User: Which surface of mini-ribonuclease 3 from Clostridia does this antibody Fv cover, and with what chemistry? Residues are numbered sequentially along each chain.
Target, mini-ribonuclease 3: MINVILENLGIDKLPPEQYSPLTLAYLGDCIYELYVRSYLVKDGNENVNKLHKSATTYVCCKGQAEFFRKVESLLSEKEMSVFKRGRNTKSHVPKNSEMSDYRVATGVEALFGFLYLSGEEERICELLKHIFD
Starting design, VH and VL: VH: QVQLVETGGGLVQPGGSLRLSCEASEILSDNDFLTWVRQAPGKGLEWVSLIDDYGDTELSDSLKGRFTVSRDNSKNTMNLEMNSLRAGDTAVYYCARALGGEYDGMDVWGQGTTVTVSS VL: AIQLTQSPSSLSASVGDRVTITCQATHDIGSYLNWYQQKPGKAPKLLIYDASNLHTGVPSRFSGSGFGTTFTFTISSLQPEDIATYFCHQPFTGPQIFGPGTKVEIK

The predicted pose of the binder on its target:
Amino acid sequence: MINVILENLGIDKLPPEQYSPLTLAYLGDCIYELYVRSYLVKDGNENVNKLHKSATTYVCCKGQAEFFRKVESLLSEKEMSVFKRGRNTKSHVPKNSEMSDYRVATGVEALFGFLYLSGEEERICELLKHIFD
Amino acid sequence: QVQLVETGGGLVQPGGSLRLSCEASEILSDNDFLTWVRQAPGKGLEWVSLIDDYGDTELSDSLKGRFTVSRDNSKNTMNLEMNSLRAGDTAVYYCARALGGEYDGMDVWGQGTTVTVSS
Amino acid sequence: AIQLTQSPSSLSASVGDRVTITCQATHDIGSYLNWYQQKPGKAPKLLIYDASNLHTGVPSRFSGSGFGTTFTFTISSLQPEDIATYFCHQPFTGPQIFGPGTKVEIK
Repeated sequence: MINVILENLGIDKLPPEQYSPLTLAYLGDCIYELYVRSYLVKDGNENVNKLHKSATTYVCCKGQAEFFRKVESLLSEKEMSVFKRGRNTKSHVPKNSEMSDYRVATGVEALFGFLYLSGEEERICELLKHIFD
Repeated sequence: QVQLVETGGGLVQPGGSLRLSCEASEILSDNDFLTWVRQAPGKGLEWVSLIDDYGDTELSDSLKGRFTVSRDNSKNTMNLEMNSLRAGDTAVYYCARALGGEYDGMDVWGQGTTVTVSS
Repeated sequence: AIQLTQSPSSLSASVGDRVTITCQATHDIGSYLNWYQQKPGKAPKLLIYDASNLHTGVPSRFSGSGFGTTFTFTISSLQPEDIATYFCHQPFTGPQIFGPGTKVEIK
């Protein structure tokens, strides 16, 4: 599916590693959330307010920081480099988040934006399945 | 207000080594990214290295293998270890800080310390 | 590695003149371009970050614009205290790069 989107839109102007970390995180936020939401509805209908609350526990900065700790040792040198670029971008601290969790979350999102633009569908799922370990 | 002070400059022979230190006037935080920038006499600015608050480093390609940057947050210091020094390393070395991210501008600069490599 | 050029390399202008400096990057760097002022014998001073944002305390006669590969720095009315060398800087990817500088003098 990801490769179909990339093909349909003709996304090939820049190598994925030449996108800015914030642009990568912009894309990766959607990828991460799509996986979480897909998991929460896999067993059928549920109350939308309950779905929202459940999703928030995973997609918030703290949830993404917890995810990173589970997969850190599985990342390649290249994937870790992309994560670090996102972690080191300009900090924006949401009202109820710690600075370190926010930065780690931005790194996670940059990683998945990079994997998305690289067409790495299997690698995305291989990593994101660990959200629910 | 953070102030940065560089020390350790001096005269050294080619092939020698020096260690520069940058001391911050306040406790360095999770969000302080520290940079070394040098300027040869009469020349422009040259980025040397960066160290983030996790201790991960980047160096200028031409200096890899000769220079090493490190950070000690308990002492509010950043260090630059310079080995195999050459005449081309003669410069004023500035310490600088970017607050809020590696990609921000360097908003605090030290006064610089002079390194002279001469036979 | 990304390269930066600046033009002109030097200029002389009268007090009150509009001064424009251009910085060119070899790669698309979005808005990740900073401008610094360095007066003789002094450390550099940040003027503009993220292509167009004035740093705190910087006079409004200084401005920056651009996106991608071409960036412009302007002094709308040159003052005597603006005698300095001006550098562009890309922090976008490591290794970071400074432009070669533009020396600004008063006629």

Model: Every structure and every binding outcome discussed here is computed, not measured in an experiment. In the model, the Fv covers a strongly basic patch. Target Lys84, Arg87, Asn88 and Arg103 lie on helices, with Lys90 in a loop beside them and Ser20 and Pro21 at one edge. VH does most of the work. In CDR-H2, Asp52 forms a salt bridge with target Arg87 and a hydrogen bond with Asn88, Asp53 pairs with Arg103, and Asp56 pairs with Lys84 and Arg87. In CDR-H3, Glu102 hydrogen-bonds to Asn88, while Tyr103 rests on Pro21, Asn88 and Thr89. VL adds Tyr32 and Phe92, both against Ser20.

User: I'll call the best design so far the reference. Take VH Tyr54Arg in CDR-H2. What does the tyrosine do, and how does the swap fare?

Model: Tyr54 lies against target Arg87 and Arg103. The swap is strongly disfavored by the calculation, so the reference keeps Tyr54. The model no longer settles on a binding mode it trusts, so no new contacts can be read. A likely reason is that arginine gives up the aromatic ring and brings positive charge to a positive surface.

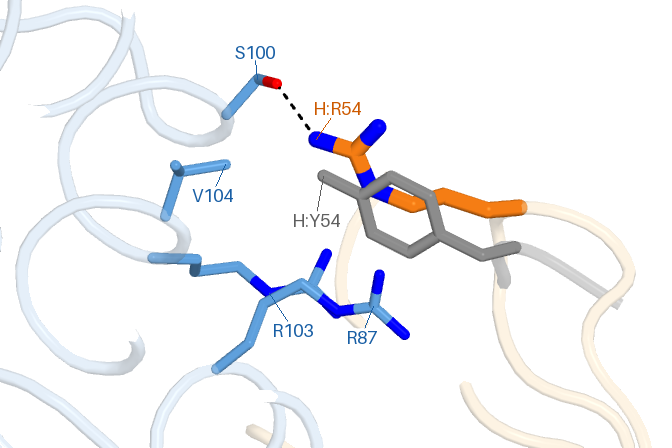
VH Tyr54Arg, with the old side chain in gray, the new one in orange and target residues Arg87, Ser100, Arg103 and Val104 in blue. Dashes in these pictures mark polar contacts in a single prediction; the discussion ignores those that don't recur across predictions.

User: What about VH Gly101Glu in CDR-H3? The surface is basic, so an extra acid sounds plausible.

Model: Gly101 only grazes target Asn88 and Lys90. The calculation gives this variant a large predicted loss, and the glycine stays. Again there is no trustworthy placement to interpret. Glutamate's charge should suit Lys90, so the trouble may be its bulk, where glycine has no side chain at all.

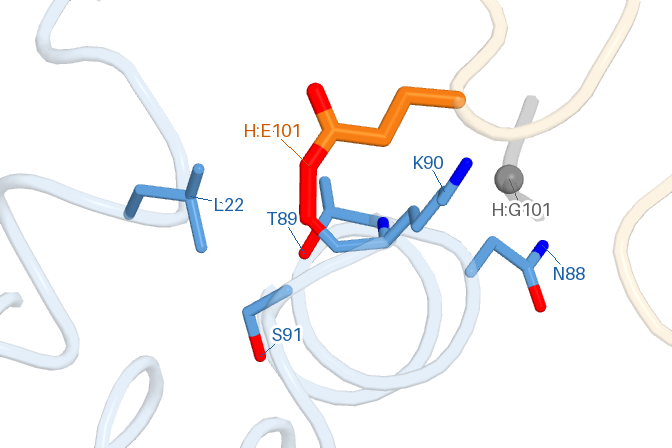
VH Gly101Glu, drawn with target residues Leu22, Asn88, Thr89, Lys90 and Ser91.

User: VH Asp32Tyr, in CDR-H1, removes an acid. Does Asp32 meet one of those basic residues?

Model: No, Asp32 has no lasting contact with the target. The swap is favored by the calculation, a plain predicted gain, and Tyr32 joins the reference. Yet the tyrosine makes no lasting contact either, so the contacts do not explain the improvement.

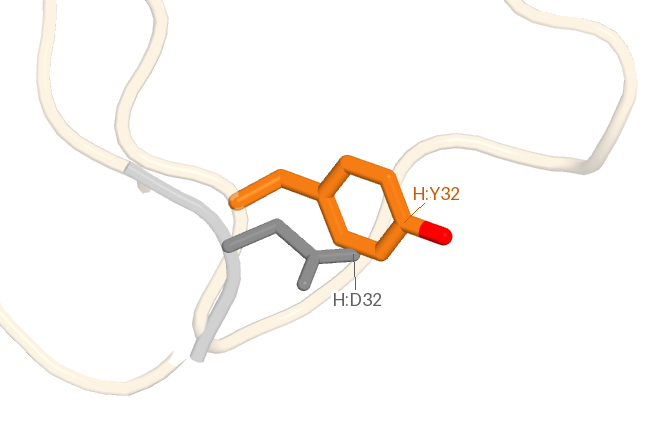
VH Asp32Tyr, where no target residue is close enough to be drawn.

User: With Tyr32 in place, consider VH Gly100Ile in CDR-H3. Could a greasy side chain find something to hold?

Model: Gly100 merely brushes target Thr89, Lys90 and Ser91. The variant is disfavored, and glycine remains. Isoleucine does find a hold, on Asn88 and Thr89, but the whole pose shifts. VH Glu102 loses its hydrogen bonds with Asn88 and leans on Leu22 instead, and VH Tyr103 leaves Pro21. VL His27 and Asp28 pick up Gln18 and Leu14, respectively. The bulk of isoleucine probably displaces a loop whose neighbors matter more.

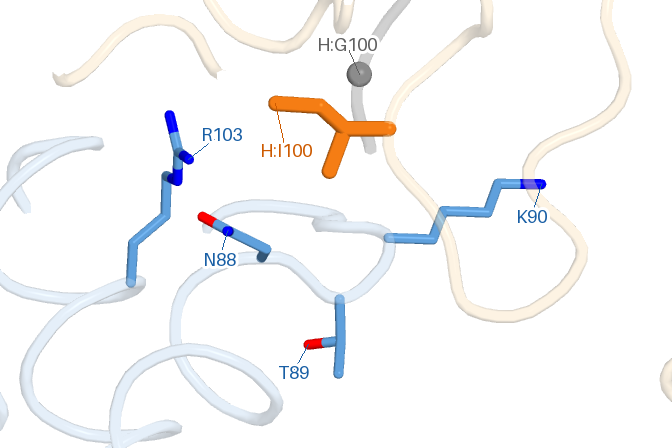
VH Gly100Ile, drawn with target residues Asn88, Thr89, Lys90 and Arg103.

User: VH Phe33Tyr, in CDR-H1, adds just one hydroxyl. What is at stake there?

Model: In the reference, Phe33 packs against target Asn88 and Arg103. Small as the change looks, it brings a large predicted loss, and Phe33 stays. The model offers no dependable pose, so the cause is uncertain; the added hydroxyl may lack room or a suitable partner.

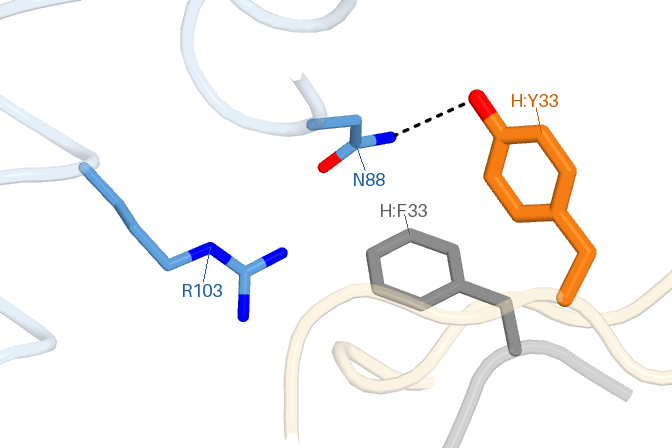
VH Phe33Tyr, drawn with target residues Asn88 and Arg103.

User: Back to VH position 100, this time Gly100Ser. Serine is far smaller than isoleucine.

Model: The glycine being replaced still only skims Thr89, Lys90 and Ser91. This swap, too, is disfavored by the calculation, and the reference is unchanged. Serine grazes Lys90 and Ser91, while VH Asp104 loses its packing on Lys90. Since a small and a large side chain both fall short, the position seems to prefer having none.

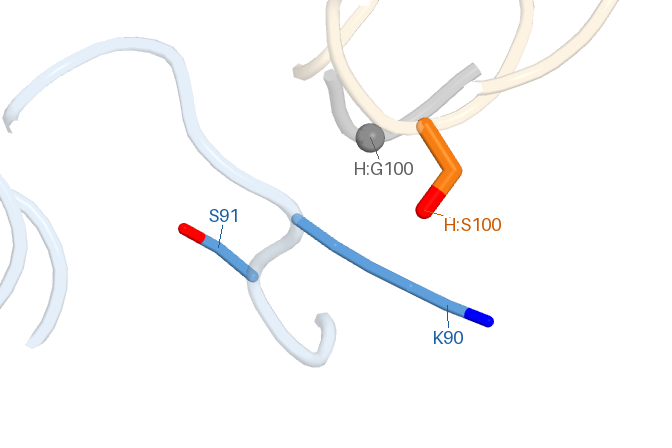
VH Gly100Ser, drawn with target residues Lys90 and Ser91.

User: VH Asp56Tyr, in CDR-H2, trades an acid for an aromatic ring. Asp56 packs on target Lys84 and forms salt bridges with Lys84 and Arg87. Can a ring stand in?

Model: Not in the model: the predicted loss is large, and Asp56 is retained. No reliable arrangement emerges for the tyrosine. The likely reason is charge, because tyrosine is neutral and cannot replace salt bridges to two basic residues.

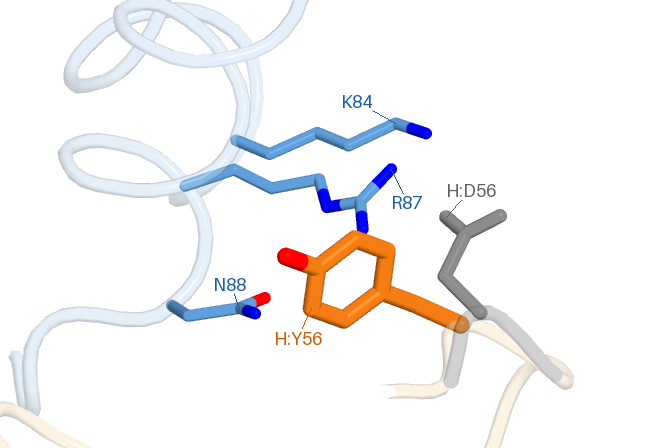
VH Asp56Tyr, laid onto the earlier design's pose, with target residues Lys84, Arg87 and Asn88.

User: VH Tyr103Trp, in CDR-H3, keeps an aromatic ring but enlarges it. Does that help?

Model: Tyr103 packs on target Pro21, Arg85, Asn88 and Thr89. Tryptophan in its place is disfavored, so the reference keeps tyrosine. The new ring holds on to Pro21 and Thr89 only. Next to it, VH Glu102 loses its hydrogen bonds with Asn88, while VL His27 gains packing on Gln18. The larger ring probably fits less well beside Glu102.

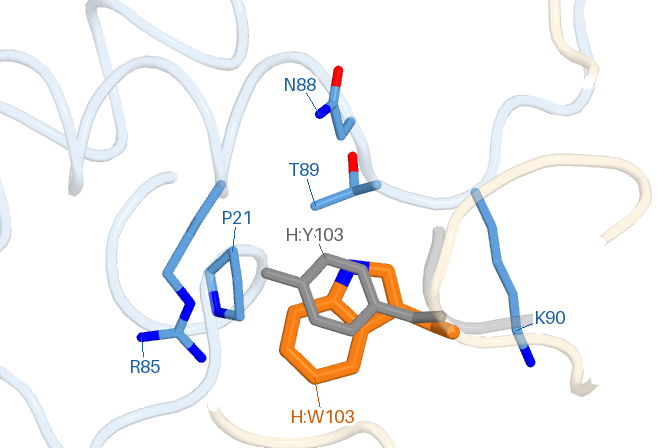
VH Tyr103Trp, drawn with target residues Pro21, Arg85, Asn88, Thr89 and Lys90.

User: VH Leu99Asp puts an acid in CDR-H3, near Lys90. Is that a better use of the position?

Model: Leu99 has only a glancing touch on Lys90. The calculation strongly disfavors the aspartate, and leucine stays. With no confident placement, the contacts cannot say why. Leucine may matter more for its greasy character within the antibody than for anything it does to the target.

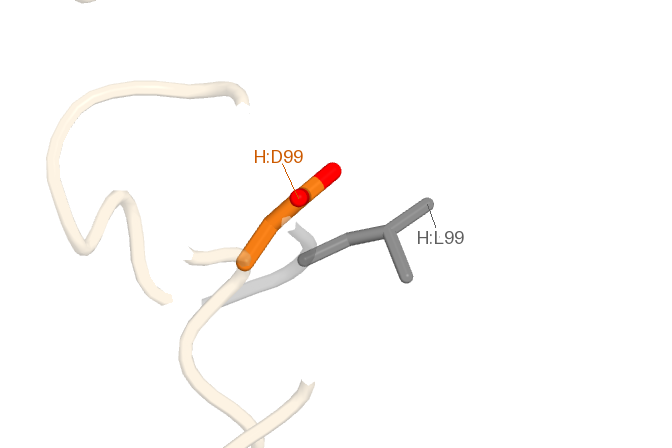
VH Leu99Asp, where no target residue is close enough to be drawn.

User: VH Tyr54 again, now Tyr54Pro. This one brings no positive charge.

Model: The tyrosine's role is as before, packing on target Arg87 and Arg103. Proline also yields a large predicted loss, and the reference stands. The pose is again unreliable. Arginine and proline have one thing in common here: both remove the aromatic ring, which is probably what the two basic residues rest against.

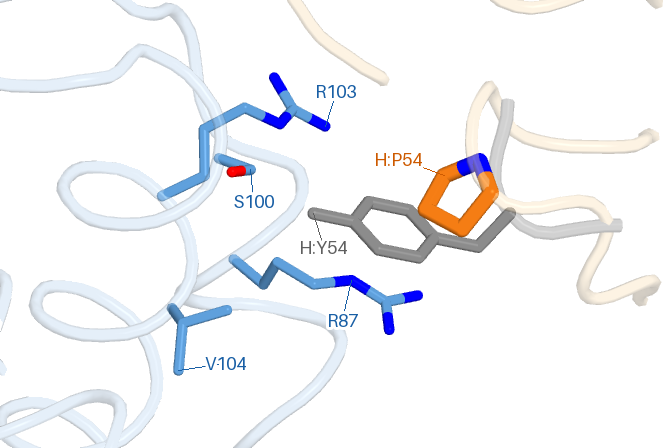
VH Tyr54Pro, drawn with target residues Arg87, Ser100, Arg103 and Val104.

User: VH Asp52Ser, in CDR-H2, keeps a small polar group. Is that enough?

Model: Asp52 has a salt bridge with target Arg87 and both packs on and hydrogen-bonds to Asn88. Serine in its place is heavily disfavored by the calculation, so the aspartate remains. The model finds no pose it can stand behind. Serine can still hydrogen-bond, but it has no charge to offer Arg87, which is the likeliest weakness.

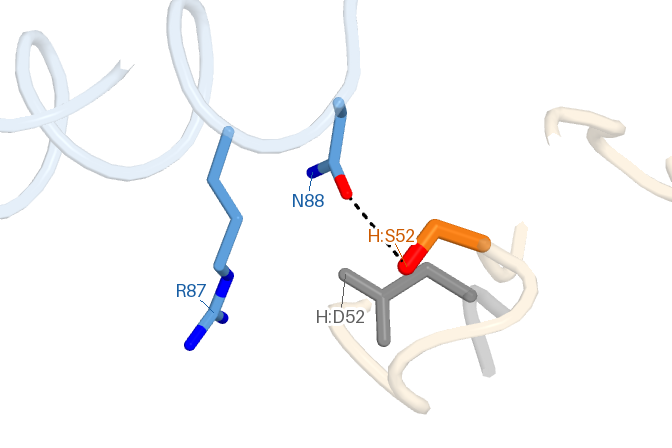
VH Asp52Ser, drawn with target residues Arg87 and Asn88.

User: And VH Phe33Trp? It stays aromatic and adds no hydroxyl of the tyrosine kind.

Model: Phe33 still sits against Asn88 and Arg103. The outcome is another large predicted loss, and phenylalanine is kept. No credible pose survives. Tyrosine and tryptophan are both larger than phenylalanine, so limited space is an explanation that fits both variants.

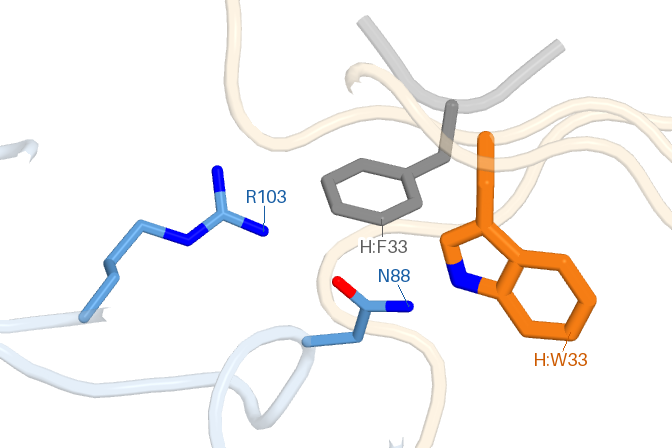
VH Phe33Trp, drawn with target residues Asn88 and Arg103.

User: Turning to VL, what does Gly30Ser in CDR-L1 do?

Model: Gly30 has no lasting contact with the target. The swap is favored, a predicted gain, and VL Ser30 enters the reference beside VH Tyr32. The serine lightly touches target Ser20. Two small polar side chains suit each other, but so faint a contact explains little of the gain.

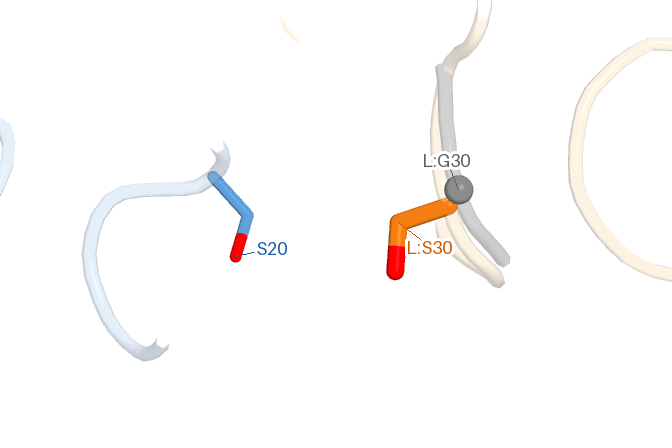
VL Gly30Ser, drawn with target residue Ser20.

User: VH Ala98Asn, at the start of CDR-H3, swaps a small greasy side chain for a polar one. Does either reach the target?

Model: Neither does. Even so, the calculation favors asparagine, and this predicted gain is carried forward. The changes appear elsewhere: VH Phe33 now packs on target Ser91, and the VH Asp53 side chain hydrogen-bonds to His92, to both its backbone and its side chain. VL Tyr32 gives up its packing on Ser20. Asn98 may act indirectly, by adjusting how the antibody sits, but the contacts do not show how.

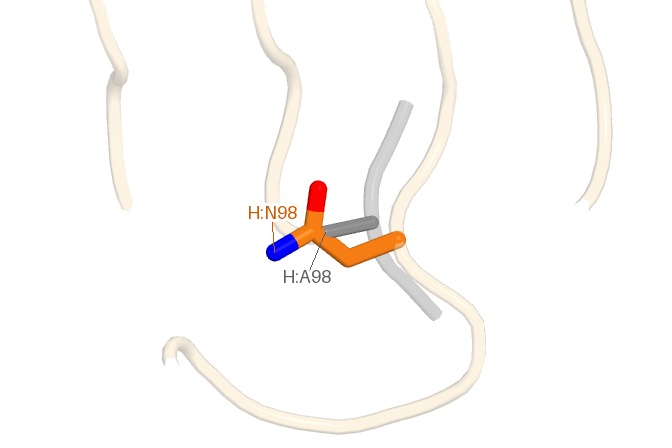
VH Ala98Asn, where no target residue is close enough to be drawn.

User: Which design is the best overall, and how does it compare with the start?

Model: It is the reference as it now stands, carrying VH Asp32Tyr, VH Ala98Asn and VL Gly30Ser. The calculation favors it over the start by a large margin, with a confident predicted interface. The original acidic contacts persist, and VL Phe92 now packs on Gln18, Tyr19 and Ser20.
Final design, VH and VL: VH: QVQLVETGGGLVQPGGSLRLSCEASEILSDNYFLTWVRQAPGKGLEWVSLIDDYGDTELSDSLKGRFTVSRDNSKNTMNLEMNSLRAGDTAVYYCARNLGGEYDGMDVWGQGTTVTVSS VL: AIQLTQSPSSLSASVGDRVTITCQATHDISSYLNWYQQKPGKAPKLLIYDASNLHTGVPSRFSGSGFGTTFTFTISSLQPEDIATYFCHQPFTGPQIFGPGTKVEIK

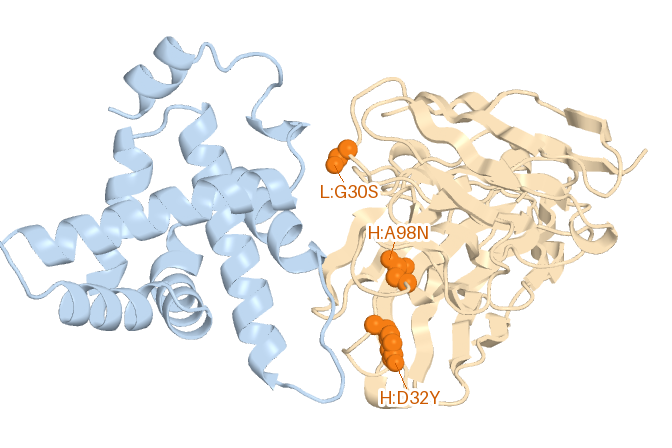
The whole final complex, with the target in pale blue, the binder in pale orange and the side chains that differ from the start as orange spheres.

User: So what does this target want from a binder?

Model: The predictions favor acids facing its basic helices. VH Asp52 and Asp56 answer Arg87 and Lys84, and the neutral replacement tried at each position is strongly disfavored. VH Asp53 and Glu102 look valuable for their contacts with Arg103, His92 and Asn88, though neither is swapped directly.

Between the acids, the predictions favor aromatic rings of the right size. VH Tyr54 should keep its ring over Arg87 and Arg103, VH Phe33 should grow no larger, and VH Tyr103 is preferred to tryptophan. In CDR-H3, VH Gly100 is best left bare, and the one swap at Gly101 points the same way. VH Leu99 should not become aspartate: a basic surface does not make every nearby acid welcome.

VH Tyr32, VH Asn98 and VL Ser30 are each favored when added, but they touch the target faintly or not at all, so their reasons remain open. What the predictions say to avoid is clearer: losing an acid that is already paired, giving up the ring at VH 54, or adding bulk where the loop lies close to the target.